Designing a nanobody against a tetratricopeptide repeat protein

The surface this nanobody covers is mostly helical, with a short loop at one side, and it mixes hydrophobic side chains with charged and polar ones. It belongs to the target, a tetratricopeptide repeat protein from Actinomycetes, of which the sequence here may be a single domain.

Target sequence: MVGLGLLLDEKDLPEEAKHWIRKAAKKSDSEAMLILAILLRNTGHLEEAEHWLRKAVEQGNTNASVALGLLLQDTERTEEAEHWLRKAADAGNTIAMNNLGALLRETGRAEEAGHWFRLALKAQDSD

Starting nanobody: EVQLVESGGGVVQPGGSLRLSCVASRIINELDVFAWYRQTPGNQRDWLATIVPFDKTFYADSVKGRFTVSRDNAKNTVYLQMNSLRPEDTALYYCRDDFRDYWGQGTLVTVSS

Co-folded model of the target and the binder:
């Protein structure tokens, strides 16, 4: 298994982005788990990515719930993906609302999809 | 295999605005990392902007405050909004799928009076 630092060194990211990623990972364990999982997913290590996302979710990271739902969708586990996206959307995560809407549209639930898209737009305007 | 297709380039006056689009041939989502680069003849591609998960963006100093990268995953599209354009912004603009190392063919932006 390759650690976070090694994965960052392998990728051609801007130095400002690498600095931000390392700083965010130091702030909390769940943010470090989320970032590591995203890097693992993007380098094709999907089972490892899922492991770390589930741990970050256990620590209450709402963005990890979004990321887990998206990973599950990428790997054709659509019902599980919907569960995690809905949990994050119910908690007010705007990214989850948009992604849940997209999933519902793709699975033939256009009216419910529209509901979530409207909520996401409303949440953006209230900022 | 991923294809990226840029569009939205054209000729504008200094101080003008353009929005570039980059359409991916695959389904994209919030976990993907995309970047914009530009290139003038005889030079290497210059990094301009990167979008990473959860709405975090990074910009080269030369475009900070003028350019904004964004995405619309429902349309499989990444955008570069370019404001306050200058003649030195004239270049061929590329989007890149950073981790998969795929590039588009580019779209030409010309800023001239």

All structures and binding effects described here are computed, not measured. Residues are numbered sequentially along each chain, without an antibody numbering scheme. Every substitution is made in the binder, on the best design so far, called the current lead.

Trial 1. Problem: Binder L31, in CDR1, rests against target I38, R41, A67 and L70 and has a backbone hydrogen bond with N42. Binder K56, in CDR2, lies on target W20. What does L31→D + K56→W do? Solution: Predicted affinity is far lower, and the binder cannot be placed reliably. Putting a charge in a largely hydrophobic site is a plausible cause, though the tryptophan may contribute.

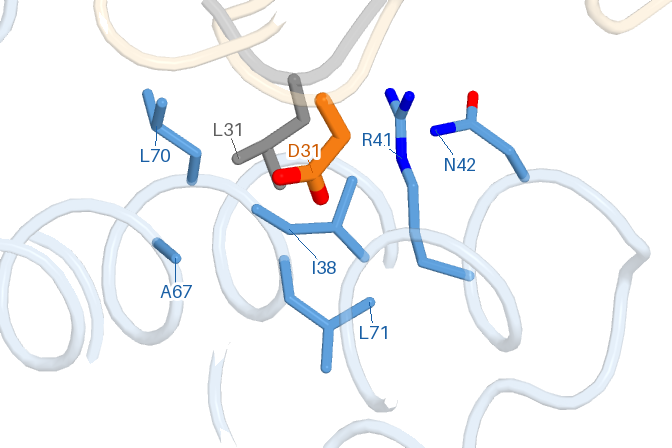
L31→D, overlaid on the earlier pose, with the old side chain gray, the new one orange and target residues, including I38, R41 and L70, blue. Each close-up shows one of several predicted models, with close polar atoms joined by dashes; some don't hold up in repeat predictions, and the text doesn't count them.

Trial 2. Problem: Binder R96, in CDR3, forms a salt bridge with D12 in the target's loop. How does R96→L fare? Solution: The variant is predicted to bind much more weakly, with no dependable pose. Leucine can neither pair with a charge nor donate a side-chain hydrogen bond, so it probably suits this loop poorly.

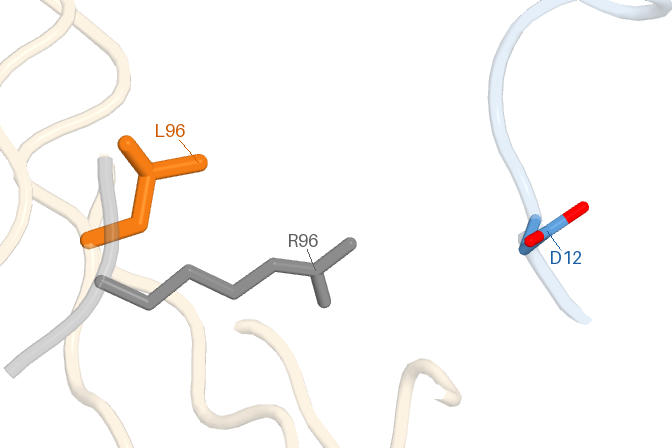
R96→L beside target D12.

Trial 3. Problem: What happens with L31→T alone, replacing the leucine that sits among target I38, R41, A67 and L70? Solution: The result is a large predicted loss, and the binding geometry becomes uncertain. Threonine is shorter and more polar, and likely cannot fill the space between these helices.

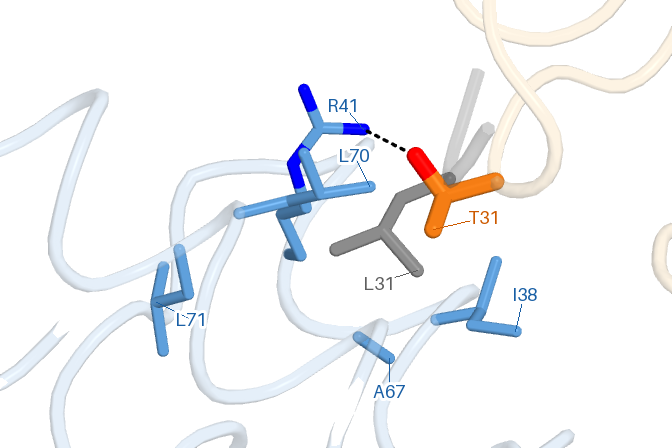
L31→T among target I38, R41, A67, L70 and L71.

Trial 4. Problem: The ring of binder F54, in CDR2, leans on target N63, V66 and I95. What follows from F54→S? Solution: This substitution is computed to be highly unfavorable. No convincing complex emerges, presumably because a small hydroxyl side chain leaves the patch under the ring uncovered.

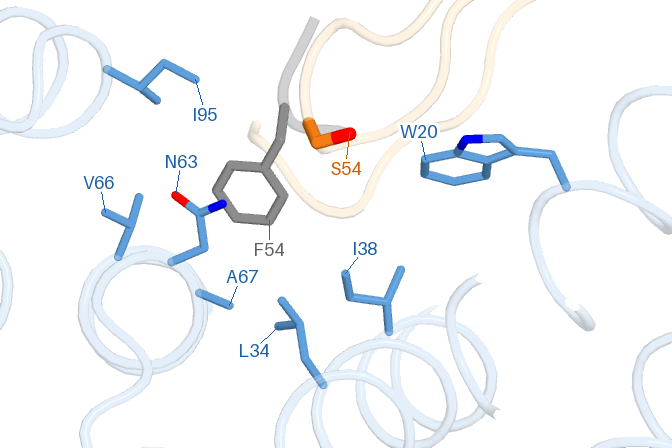
F54→S, overlaid on the earlier pose, near target L34, N63, V66 and I95.

Trial 5. Problem: Binder D55, in CDR2, only grazes target I95. Does D55→E, which keeps the charge and adds a methylene, change anything? Solution: The variant is expected to be a far weaker binder, and its placement is unresolved. The aspartate's marginal contact does not explain so large an effect.

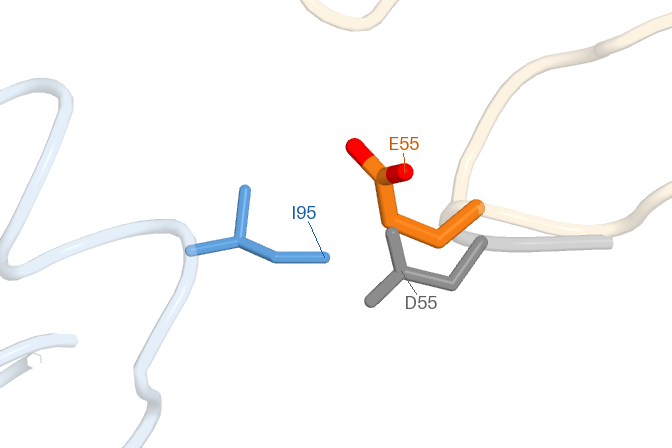
D55→E, overlaid on the earlier pose, near target I95.

Trial 6. Problem: Binder N29, in CDR1, hydrogen-bonds to target R41 and D74 and touches L70. What is the effect of N29→I? Solution: Predicted affinity is much lower. The isoleucine finds no lasting contact, and binder D32 loses its salt bridge to target R41. Binder I28 now meets target L70, while binder E30 and D32 hydrogen-bond to target N99 and N42, respectively. These additions apparently cannot replace the polar network around R41.

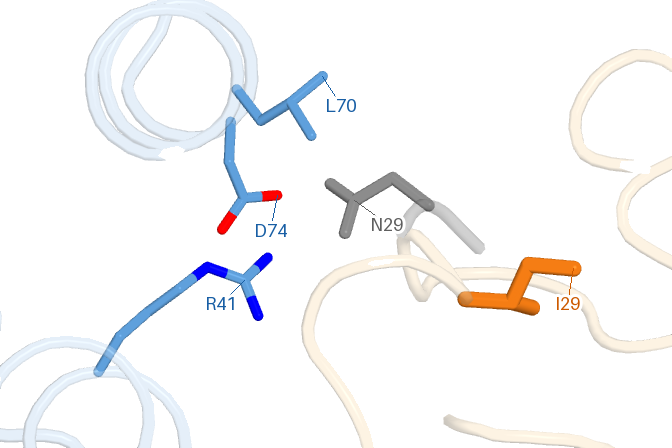
N29→I with target R41, L70 and D74.

Trial 7. Problem: What if D55→G removes the binder side chain that brushes target I95? Solution: The design is predicted to bind far more weakly. Glycine makes no consistent contact, and binder N29 loses its hydrogen bond to target R41. Since glutamate also fares badly, the aspartate may help shape CDR2, though the contacts do not establish this.

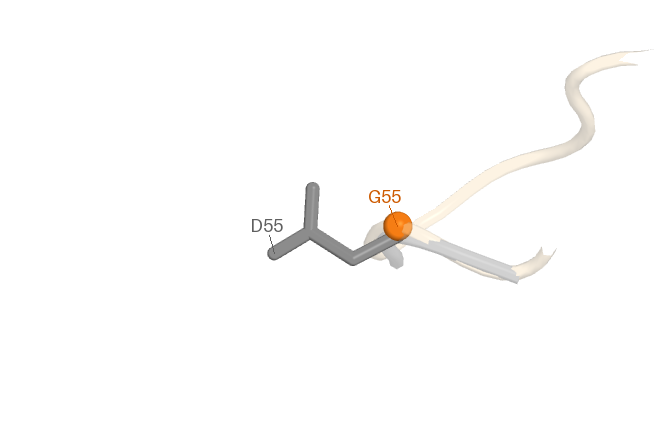
D55→G, with the old binder overlaid on the new pose and no target residue near enough to draw.

Trial 8. Problem: Binder L31 nestles against target I38, R41, A67 and L70, and its neighbor D32 forms a salt bridge with that same arginine. What comes of L31→T + D32→E? Solution: The pair is computed to be strongly unfavorable and gives no trustworthy pose. L31→T does this alone in trial 3, so the glutamate offers no evident rescue, and its own effect is unknown.

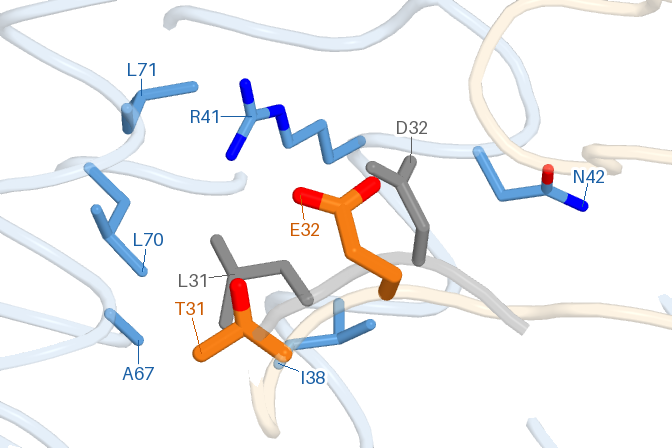
L31→T + D32→E near target I38, R41, N42 and L70.

Trial 9. Problem: Binder F99, in CDR3, contacts target K11, L13, L39 and N42, with a backbone hydrogen bond to K11. How does F99→L compare? Solution: It brings a large predicted loss, leaving the complex poorly defined. Leucine is also hydrophobic, which suggests that this site needs the breadth or flat shape of the ring.

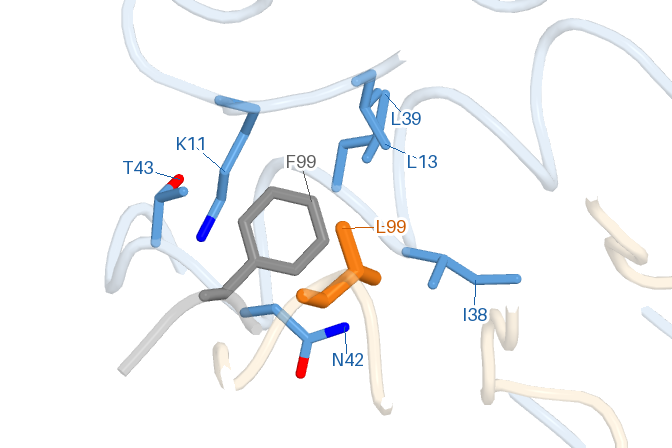
F99→L among target K11, L13, L39 and N42.

Trial 10. Problem: Binder V33, in CDR1, has only glancing contact with target L13 and N42. What does V33→N do? Solution: A much weaker binder is expected, and no pose is well supported. The target contacts offer little explanation, although a polar amide might disturb the binder's own packing.

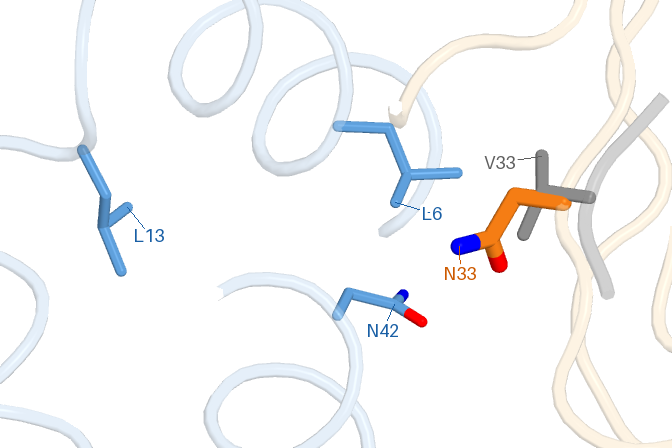
V33→N near target L6, L13 and N42.

Trial 11. Problem: How does L31→M perform where leucine meets target I38, R41, A67 and L70? Solution: Predicted affinity is lower, though the drop is smaller than with threonine. Methionine keeps the same neighbors and the backbone hydrogen bond with target N42. A sizable hydrophobic side chain seems to hold the pose, with branched leucine perhaps fitting better than flexible methionine.

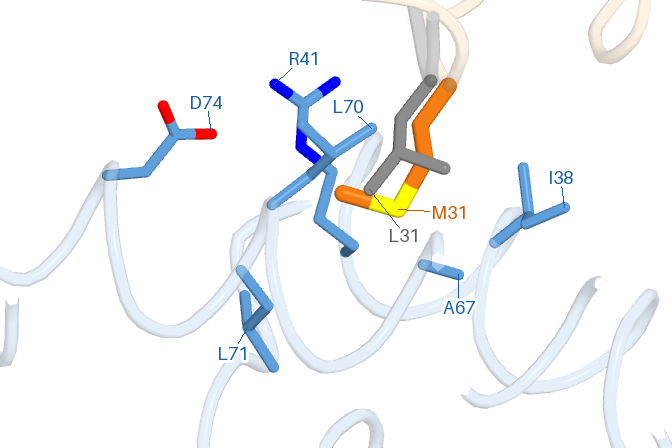
L31→M among target I38, R41, A67 and L70.

Trial 12. Problem: What happens when F54→L puts an aliphatic side chain in place of the ring lying on target N63, V66 and I95? Solution: The variant is predicted to bind much more weakly, and its position on the target is unclear. Together with the serine result, this suggests that size and shape matter here as well as hydrophobicity.

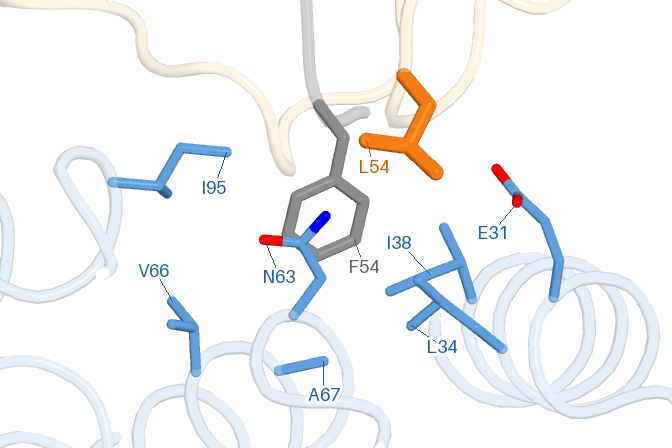
F54→L near target L34, N63, V66 and I95.

Trial 13. Problem: Binder F58, in CDR2, lies along target E16, A17 and W20. What is the result of F58→L? Solution: Predicted affinity is higher, and this variant replaces the starting design as the current lead. L58 retains the contacts with A17 and W20. Binder W47 now reaches target E16, binder V52 meets target W20, and binder E30 hydrogen-bonds to target N99, although binder R96 loses its salt bridge to target D12. The smaller side chain may let its neighbors settle closer to the helix.

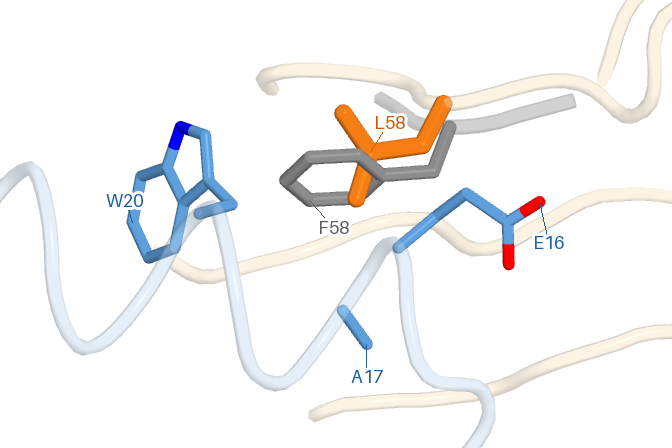
F58→L beside target E16, A17 and W20.

Trial 14. Problem: In the current lead, binder K56 rests on target W20, and binder F99 touches target K11, L13, I21, L39, N42 and T43. What does K56→F + F99→K do? Solution: The predicted loss is large. The binder shifts, bringing F56 onto target A24 and I35 and K99 against target R41, while binder N29 loses its hydrogen bond to R41. Removing the ring at 99 and bringing positive charges together are likely costs, but neither substitution is tested alone.

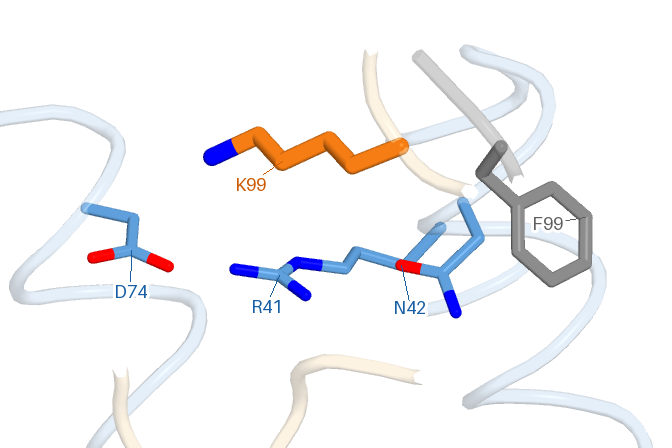
F99→K near target R41, N42 and D74, with the old binder overlaid on the new pose.

Trial 15. Problem: Binder V33 just skims target N42, while binder F99 occupies the site around target L13 and L39. How does V33→A + F99→K fare? Solution: The combination is computed to be very unfavorable, with no credible bound arrangement. The lysine shared with trial 14 is the natural suspect, but trial 10 shows that position 33 can also be sensitive.

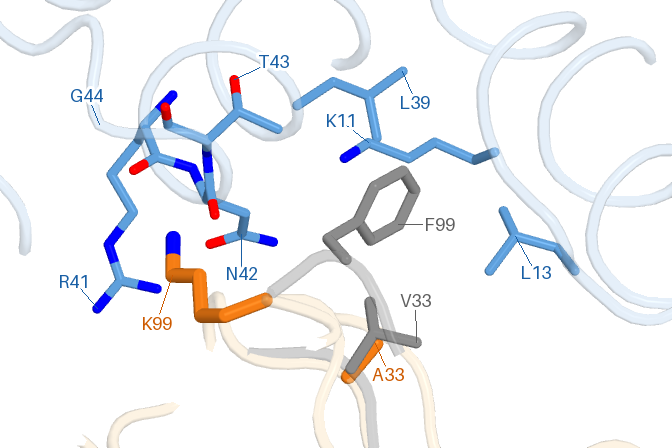
V33→A + F99→K, overlaid on the earlier pose, near target K11, L13, L39 and N42.

Trial 16. Problem: Binder E30 touches target I95 and hydrogen-bonds to N99, and binder F54 now contacts target I38, N63, V66 and I95. What follows from E30→D + F54→Y? Solution: This design is expected to be a far weaker binder, and its pose is in doubt. Aspartate may fall short of N99, or the tyrosine hydroxyl may crowd the ring's site, but the two effects cannot be separated.

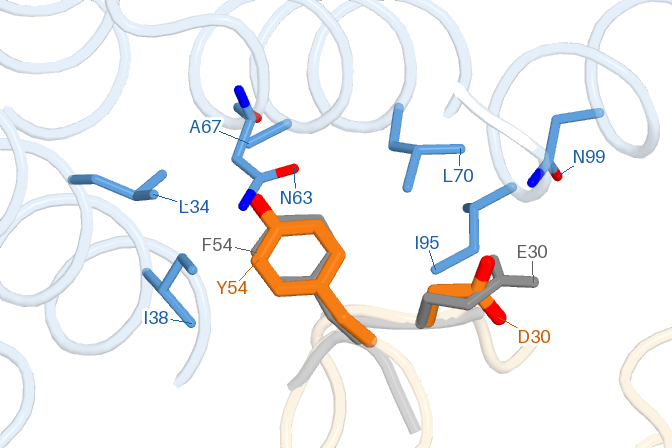
E30→D + F54→Y, overlaid on the earlier pose, near target I38, N63, I95 and N99.

Trial 17. Problem: Binder V52, in CDR2, contacts target W20, and binder D98, in CDR3, contacts target L13. What is the effect of V52→L + D98→Q? Solution: The variant is predicted to bind more tightly and becomes the current lead. L52 stays on W20, while Q98 keeps L13 and adds hydrogen bonds to the backbone of target K11 and D12. Binder R96 trades a hydrogen bond to the D12 backbone for a renewed salt bridge. Glutamine may help by donating hydrogen bonds and removing a negative charge near D12, and leucine may cover W20 better, so neither can take sole credit.

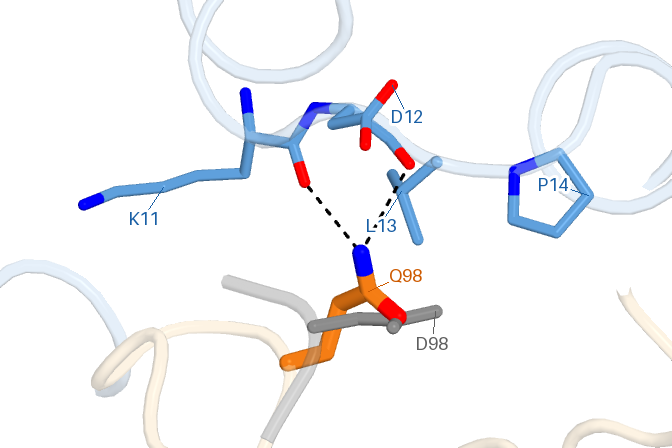
D98→Q beside target K11, D12, L13 and P14.

The best design overall carries V52→L + F58→L + D98→Q. Its predicted affinity is far higher than that of the starting nanobody, and its interface is modelled with confidence.

Final nanobody: EVQLVESGGGVVQPGGSLRLSCVASRIINELDVFAWYRQTPGNQRDWLATILPFDKTLYADSVKGRFTVSRDNAKNTVYLQMNSLRPEDTALYYCRDQFRDYWGQGTLVTVSS

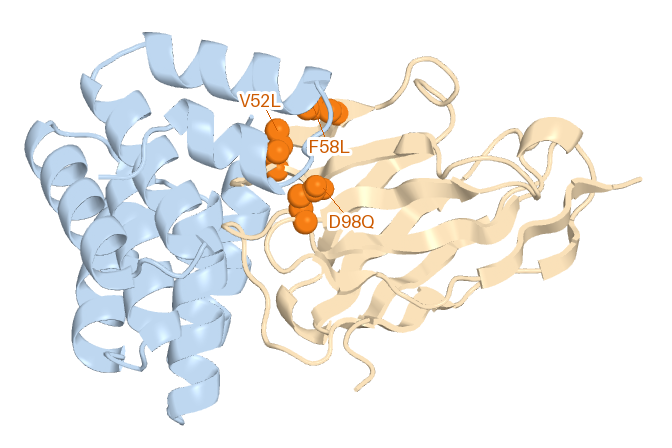
The whole final complex, with the target pale blue, the binder pale orange and the side chains that differ from the start as orange spheres.

What does this target want from a binder? The predictions favor closely fitted hydrophobic side chains on its helices: leucine at binder position 31 against target I38, A67 and L70, phenylalanine at 54 against target V66 and I95, and phenylalanine at 99 against target L39 and its neighbors. Beside target W20 they prefer leucine to phenylalanine at 58, so the best size depends on the site.

Around these anchors, the predictions favor polar partners. Binder N29 hydrogen-bonds to target R41 and D74, binder D32 pairs with target R41, and binder R96 and Q98 engage the target loop at D12. The support for Q98 comes only in combination with L52.

The computed results argue against small or polar residues at 31, leucine or serine at 54, leucine and probably lysine at 99, and hydrophobic replacements at 29 and 96. They also favor keeping binder V33 and D55, where substitutions bring large predicted losses even though these residues have little contact with the target.